Nanobody variants against RutC

The target is aminoacrylate peracid reductase RutC: MAREIIRVEPLSTYLDNWKAPTSAVTRHGDTVYVSGFPPFDPATGEVIDAPIERQTELVLEQMKLCLETAGSSLAHVLKCNVYCTSVEKFAAVNAVYKRYFPVDPPARIFVNVPAWPGHFDIEIDCVAAVK

The starting nanobody, numbered sequentially rather than by an antibody scheme: QWQLVESGGGLVQAGGSLRLSCTASGFTSPIVAMGWYRQTAGNEREWVAFIYPSGVAFYADSVKGRFTISRDNAKNTVYLQMNSLKPEDTAVYYCAADVFNPRSPWGGLDEYWGQGTPVTVSS

Predicted structure:
Amino acid sequence: MAREIIRVEPLSTYLDNWKAPTSAVTRHGDTVYVSGFPPFDPATGEVIDAPIERQTELVLEQMKLCLETAGSSLAHVLKCNVYCTSVEKFAAVNAVYKRYFPVDPPARIFVNVPAWPGHFDIEIDCVAAVK
Amino acid sequence: QWQLVESGGGLVQAGGSLRLSCTASGFTSPIVAMGWYRQTAGNEREWVAFIYPSGVAFYADSVKGRFTISRDNAKNTVYLQMNSLKPEDTAVYYCAADVFNPRSPWGGLDEYWGQGTPVTVSS
Repeated sequence: MAREIIRVEPLSTYLDNWKAPTSAVTRHGDTVYVSGFPPFDPATGEVIDAPIERQTELVLEQMKLCLETAGSSLAHVLKCNVYCTSVEKFAAVNAVYKRYFPVDPPARIFVNVPAWPGHFDIEIDCVAAVK
Repeated sequence: QWQLVESGGGLVQAGGSLRLSCTASGFTSPIVAMGWYRQTAGNEREWVAFIYPSGVAFYADSVKGRFTISRDNAKNTVYLQMNSLKPEDTAVYYCAADVFNPRSPWGGLDEYWGQGTPVTVSS
């Protein structure tokens, strides 16, 4: 079964504009792989300058859009990888995150990273099953 | 010693408005989020709206554009303004708080609940 590259707008256009060597979503068989994205401001397409709660919402809404475009959903996520620039932000991230995974949450790792080249504090990627 | 005290429920006609409030006291760790769940008879509680100390607010899809959550940090109180109410909004509304658990190695949270305030929207 051939690997599929799935574009998700507007995220795929943002990746193209930034010349990022990254696909938004790849799918092989029943498995979907969703990239991590910066928290893009949906009004401007630029990385948002906002509190961690808003950043977390944006990255999770981006993930949800990618999953739904690829024939999956938040309920079919198998694993999330959460990366955040400060351990002091973990509780706030969890408070938002639990709204997206309120029942039977996926497997997860949550790790601290020093920074990205941009000025933001969180990315989340995932692996999911198709519906 | 901790308390979450809700008020503002009641009976209202479809298209009407209500304002719920919830005051938190007696918590020994920081409150990371406050807001509401609702529950209809025979169903699980569903989240409705939450607000964070930063002022960032989140809404369930079913209430976006109709409900507004806000906070008064001086009073340790959150408010839910419910406009354009529908019969489907009929439920018991529970104030809830996510409180930081300082013993959690992952930034874990303890969740606390008020006693609930009933809201009935008649047609």

All structures and binding effects here are computed, not measured, and may be mistaken.

Asp98, in the binder's CDR3, lies against target Lys98 and forms salt bridges with it and with Arg99. What does the mutation D98L do?

Result: The modelled interaction gets weaker, and the starting design remains the reference, the best so far. The variant cannot be placed reliably, but leucine has no charge, so losing both salt bridges is the likely cost.

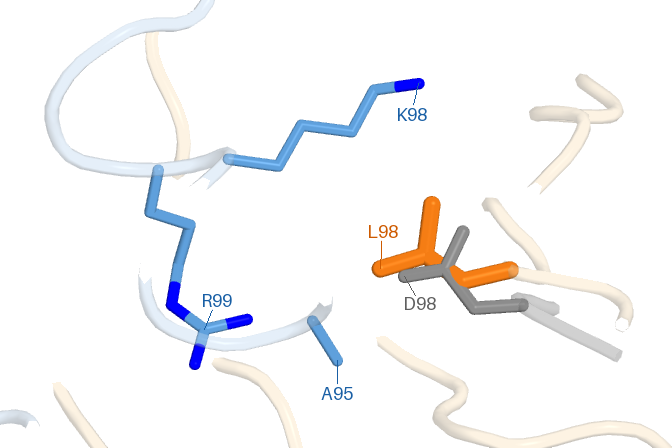
D98L near target Lys98 and Arg99, with the old side chain gray, the new one orange and target residues blue. These views use one predicted model apiece and draw its polar contacts as dashes; some don't hold up in repeat predictions, and the text doesn't count them.

In CDR1, binder Val32 rests on target Ala91 and Ala92. How does the larger side chain of V32W fare?

Result: The modelled interaction is far weaker. No dependable structure emerges, though the two helical alanines may leave too little room for a bulky ring.

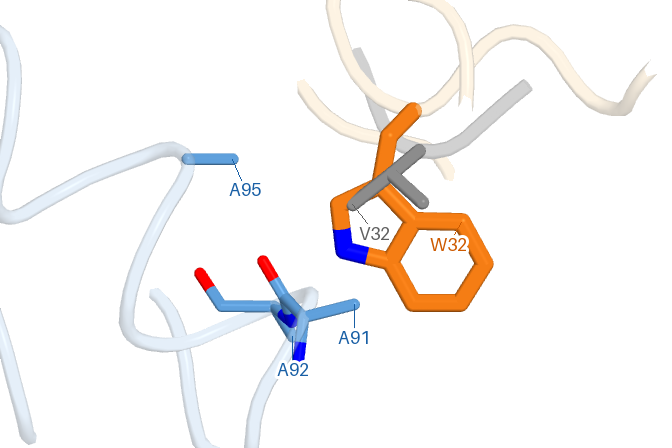
V32W beside target Ala91, Ala92 and Ala95.

The binder's CDR2 residue Tyr52 touches target Glu53, Ala95 and Val96, and hydrogen-bonds to the Ala95 backbone. What follows from Y52L?

Result: The modelled interaction weakens sharply, leaving the new contacts uncertain. Leucine probably cannot cover this patch as a flat aromatic ring does.

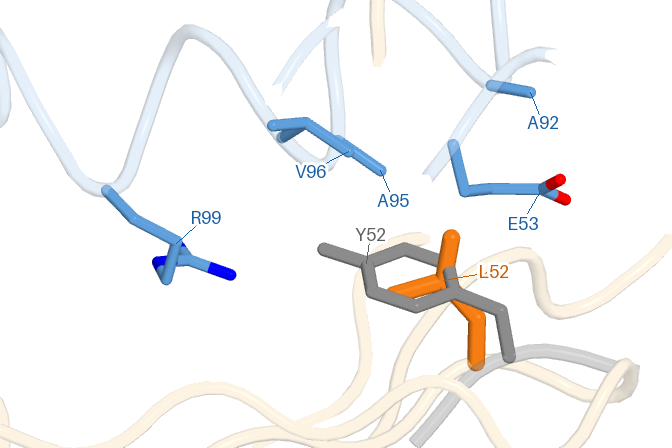
Y52L among target Glu53, Ala95 and Val96.

Also in CDR2, binder Phe58 sits against target Glu53, Glu57 and Val96. What happens when F58Y adds a hydroxyl?

Result: The modelled interaction becomes much weaker. With no trustworthy geometry to inspect, one guess is that the site is too tight for a longer side chain with a polar tip.

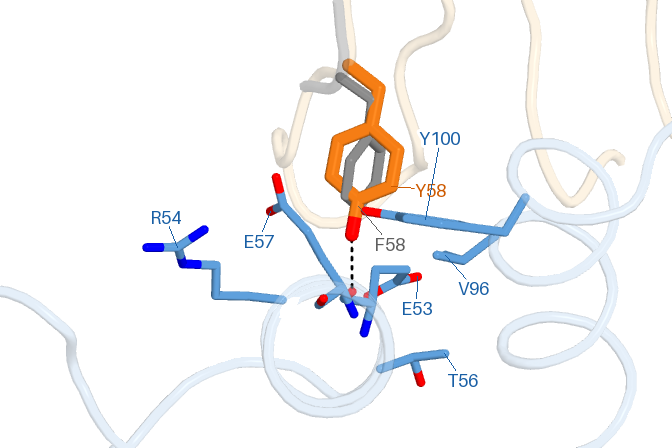
F58Y with target Glu53, Glu57 and Val96.

Leu109 of the binder's CDR3 nestles against target Ala91, Asn94 and Ala95. How does L109M, another hydrophobic option, compare?

Result: It makes the modelled interaction far weaker, with no settled binding arrangement. Leucine's branched shape may fit this helix surface in a way that flexible methionine does not.

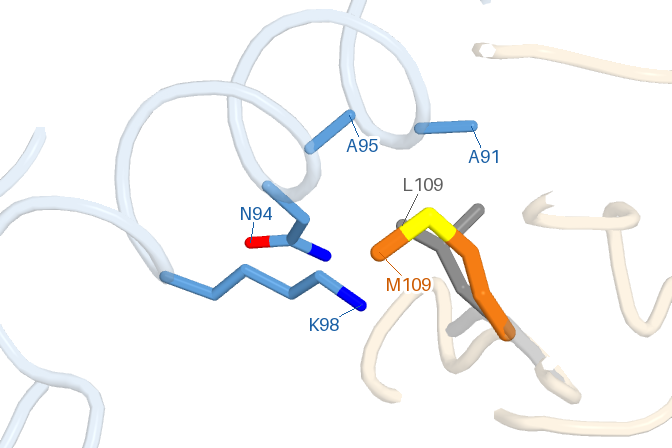
L109M beside target Ala91, Asn94 and Ala95.

Further along CDR3, binder Glu111 makes a salt bridge with target Lys98. What comes of shortening it with E111D?

Result: The modelled interaction is about the same, and the reference keeps glutamate. Aspartate makes the same salt bridge, suggesting that the flexible lysine accommodates either length.

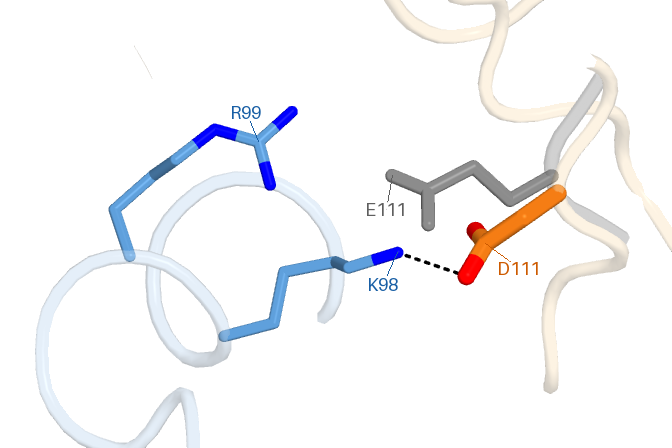
E111D near target Lys98 and Arg99.

Binder Tyr52 has an acidic neighbour, Glu53, alongside Ala95 and Val96 on the target. What does a positive charge do here, in Y52K?

Result: The modelled interaction gets much weaker, and the lysine's position is unresolved. Any attraction to the glutamate seems unable to repay the loss of a ring over nonpolar surface.

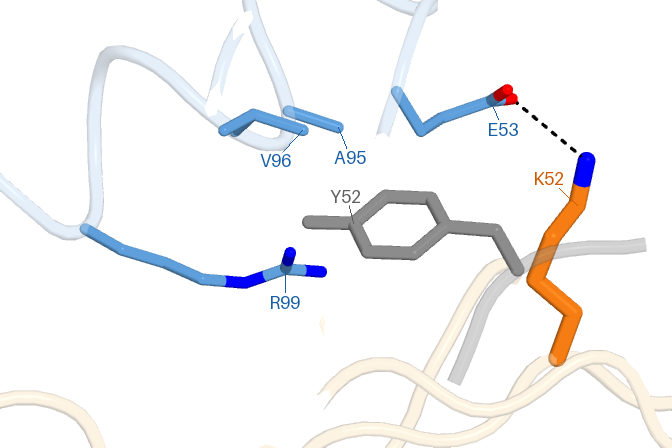
Y52K among target Glu53, Ala95 and Val96.

And if E111S removes the charge that pairs binder Glu111 with target Lys98?

Result: The modelled interaction holds roughly steady, and the mutation is not carried forward. Serine hydrogen-bonds to the same lysine, so a polar contact appears sufficient.

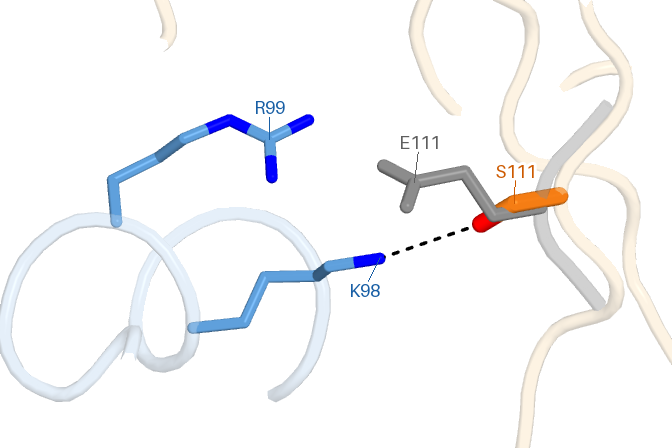
E111S near target Lys98 and Arg99.

Phe100, in the binder's CDR3, leans on target Ala91. Does the added hydroxyl of F100Y matter?

Result: The modelled interaction hardly changes, so the reference retains phenylalanine. Tyrosine touches the same alanine, presumably with room to spare for its hydroxyl.

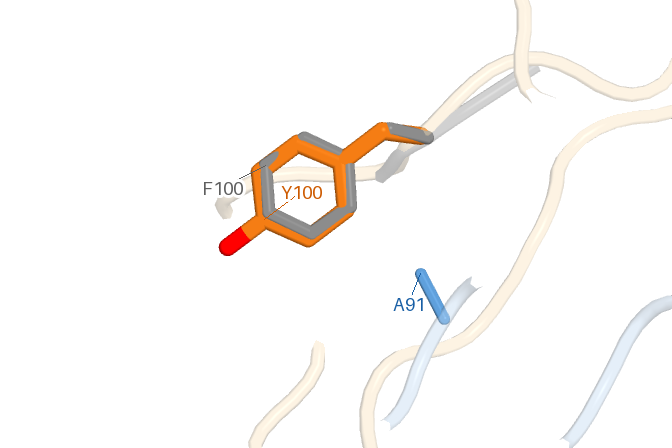
F100Y beside target Ala91.

Where binder Leu109 meets target Ala91, Asn94 and Ala95, L109V keeps a branched side chain but removes a carbon. What is the effect?

Result: A far weaker modelled interaction follows. The contacts cannot be read with confidence, but valine may be too short to reach the helix.

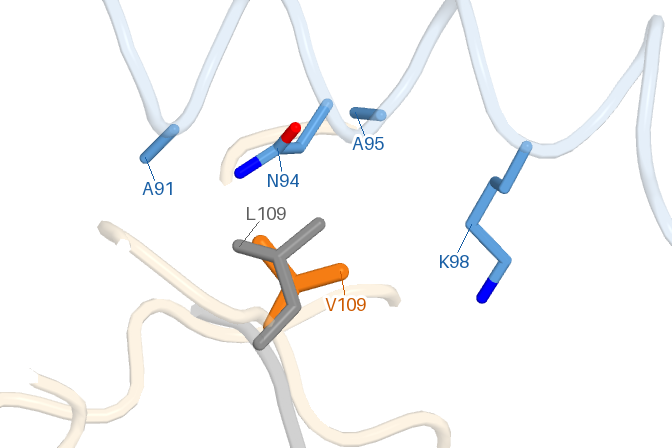
L109V with target Ala91, Asn94 and Ala95.

Binder Asp98 pairs with both Lys98 and Arg99 of the target. What if D98E keeps the charge and lengthens the side chain?

Result: The modelled interaction weakens, and the complex is poorly defined. Taken with D98L, this suggests that the position needs both the charge and the short reach of aspartate.

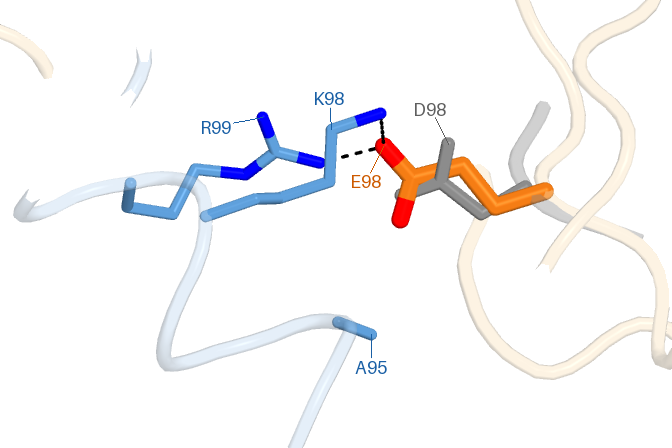
D98E near target Lys98 and Arg99.

In CDR2, binder Phe50 lies against target Arg99. How does F50L turn out?

Result: The modelled interaction is weaker, with no clear placement of the binder. Aromatic faces pair well with arginine's flat, charged end, which may be what leucine lacks.

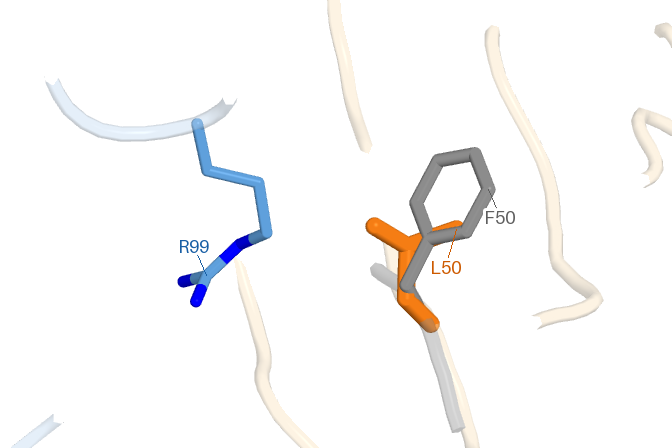
F50L beside target Arg99.

What about L109Y, which puts an aromatic ring where binder Leu109 contacts target Ala91, Asn94 and Ala95?

Result: The modelled interaction weakens greatly. Tyrosine is plausibly too large for the space, although there is no reliable structure to confirm a clash.

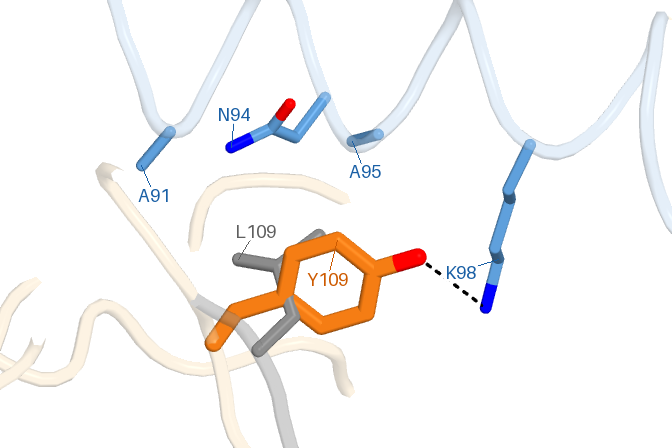
L109Y with target Ala91, Asn94 and Ala95.

Ser54 of the binder's CDR2 touches target Pro51 and hydrogen-bonds to target Glu53. What does S54D bring?

Result: It brings a much weaker modelled interaction and an uncertain arrangement. Aspartate probably forfeits the hydrogen bond while setting one negative charge against another.

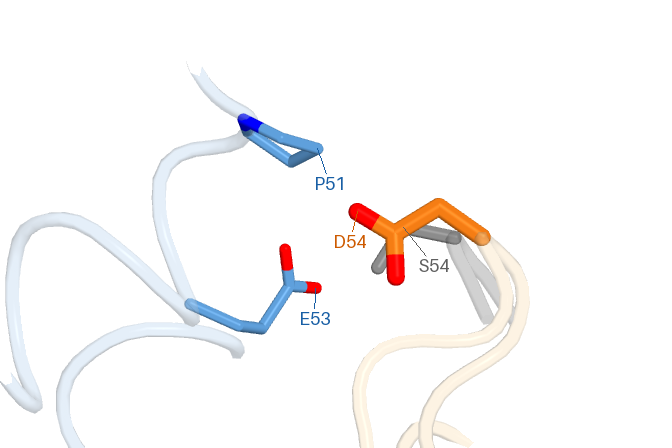
S54D near target Pro51 and Glu53.

Binder Leu109 touches the target's polar Asn94 as well as Ala91 and Ala95. How does the small, polar side chain of L109S do?

Result: The modelled interaction is far weaker, and no contacts can be assigned. Since methionine, valine and tyrosine fare similarly, the site seems to need leucine's particular size and shape along with its hydrophobicity.

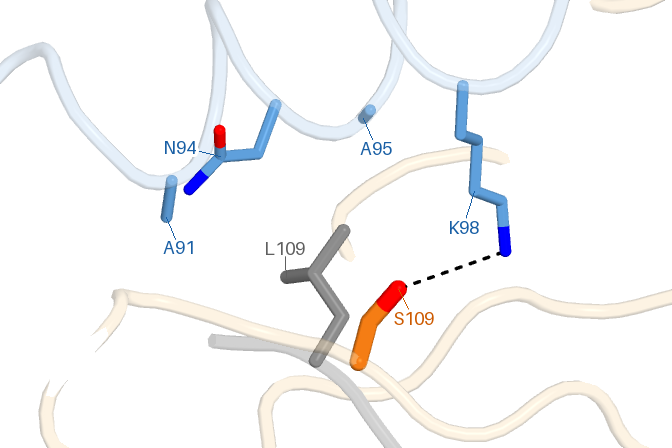
L109S with target Ala91, Asn94 and Ala95.

Binder Tyr52 covers target Glu53, Ala95 and Val96 and hydrogen-bonds to the Ala95 backbone. What happens when Y52F removes its hydroxyl?

Result: The modelled interaction gets far stronger, and this variant becomes the reference. Phe52 loses the hydrogen bond, keeps the other contacts and also touches target Ala92. Given Y52L and Y52K, the ring appears to be what counts. Burying a hydroxyl means stripping away its water, which here may cost more than the hydrogen bond returns.

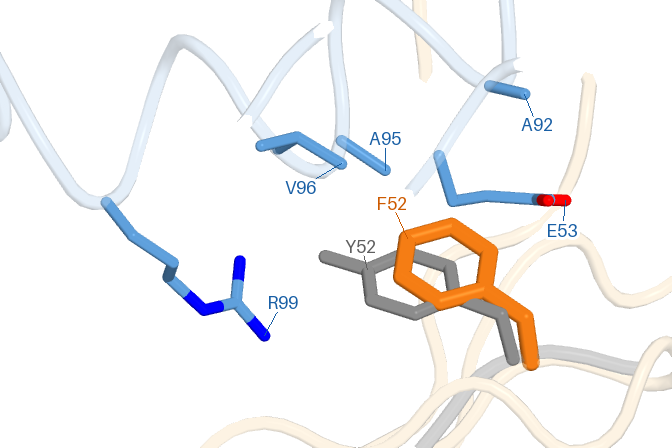
Y52F among target Glu53, Ala92, Ala95 and Val96.

With Y52F in place, what does F58L do where binder Phe58 meets target Glu53, Glu57 and Val96?

Result: The modelled interaction becomes much stronger, and the reference now carries both mutations. Leu58 keeps target Glu57 and Val96 and trades Glu53 for Arg99. In the binder's framework, Tyr37 regains the hydrogen bond to target Arg99 seen in the starting design, Trp47 gains one to that arginine's backbone, and Asp61 forms a salt bridge with target Lys64. Binder Phe52 loses its contact with target Ala92. A smaller side chain may let the framework settle closer, which would also fit the outcome of the larger F58Y.

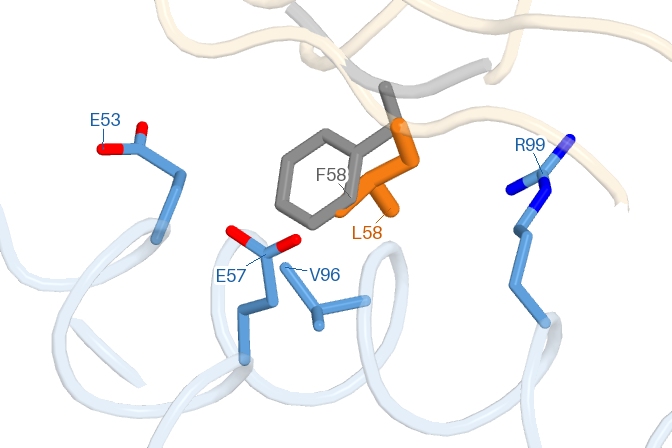
F58L with target Glu53, Glu57, Val96 and Arg99.

In this reference, binder Val32 still rests on target Ala91 and Ala92. How does V32F compare?

Result: The modelled interaction gets weaker, so valine stays. Phe32 touches the same alanines, binder Asp98 gains packing against target Lys98, and binder Glu111 gains a salt bridge with target Arg99. However, binder Tyr37 loses its hydrogen bond to that arginine, and binder Leu109 loses contact with target Ala91. As with tryptophan, bulk is the likely problem, here apparently shifting the binder enough to disturb contacts elsewhere.

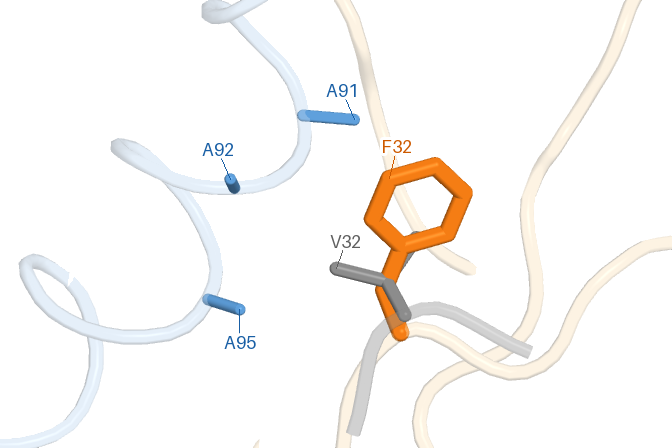
V32F beside target Ala91, Ala92 and Ala95.

The best design overall carries Y52F and F58L. Its interface is confidently predicted, and its modelled interaction is far stronger than that of the starting nanobody.

Its sequence is: QWQLVESGGGLVQAGGSLRLSCTASGFTSPIVAMGWYRQTAGNEREWVAFIFPSGVALYADSVKGRFTISRDNAKNTVYLQMNSLKPEDTAVYYCAADVFNPRSPWGGLDEYWGQGTPVTVSS

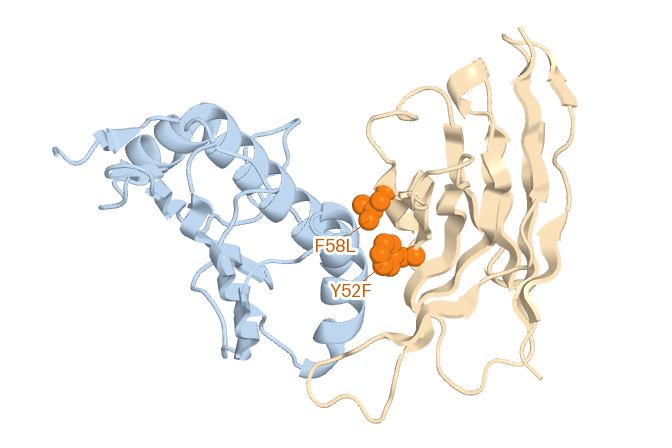
The final complex, with the target pale blue, the binder pale orange and the side chains changed by Y52F and F58L as orange spheres.

What, then, does RutC want from a binder? The predictions favor closely fitted nonpolar side chains over the target's helical patch of Ala91, Ala92, Ala95 and Val96. On the binder, that means a compact Val32, a ring without a hydroxyl at Phe52, and leucine at both 58 and 109. For target Lys98 and Arg99, they favor the binder's short, acidic Asp98, with aromatic Phe50 against the arginine. Beside target Glu53, they favor a neutral hydrogen-bond donor, binder Ser54.

Binder position 100 accepts phenylalanine or tyrosine, and 111 accepts glutamate, aspartate or serine. The predictions argue against large rings at 32, leucine at 50, leucine or lysine at 52, a negative charge at 54, tyrosine at 58, and even the conservative replacements tried at 98 and 109.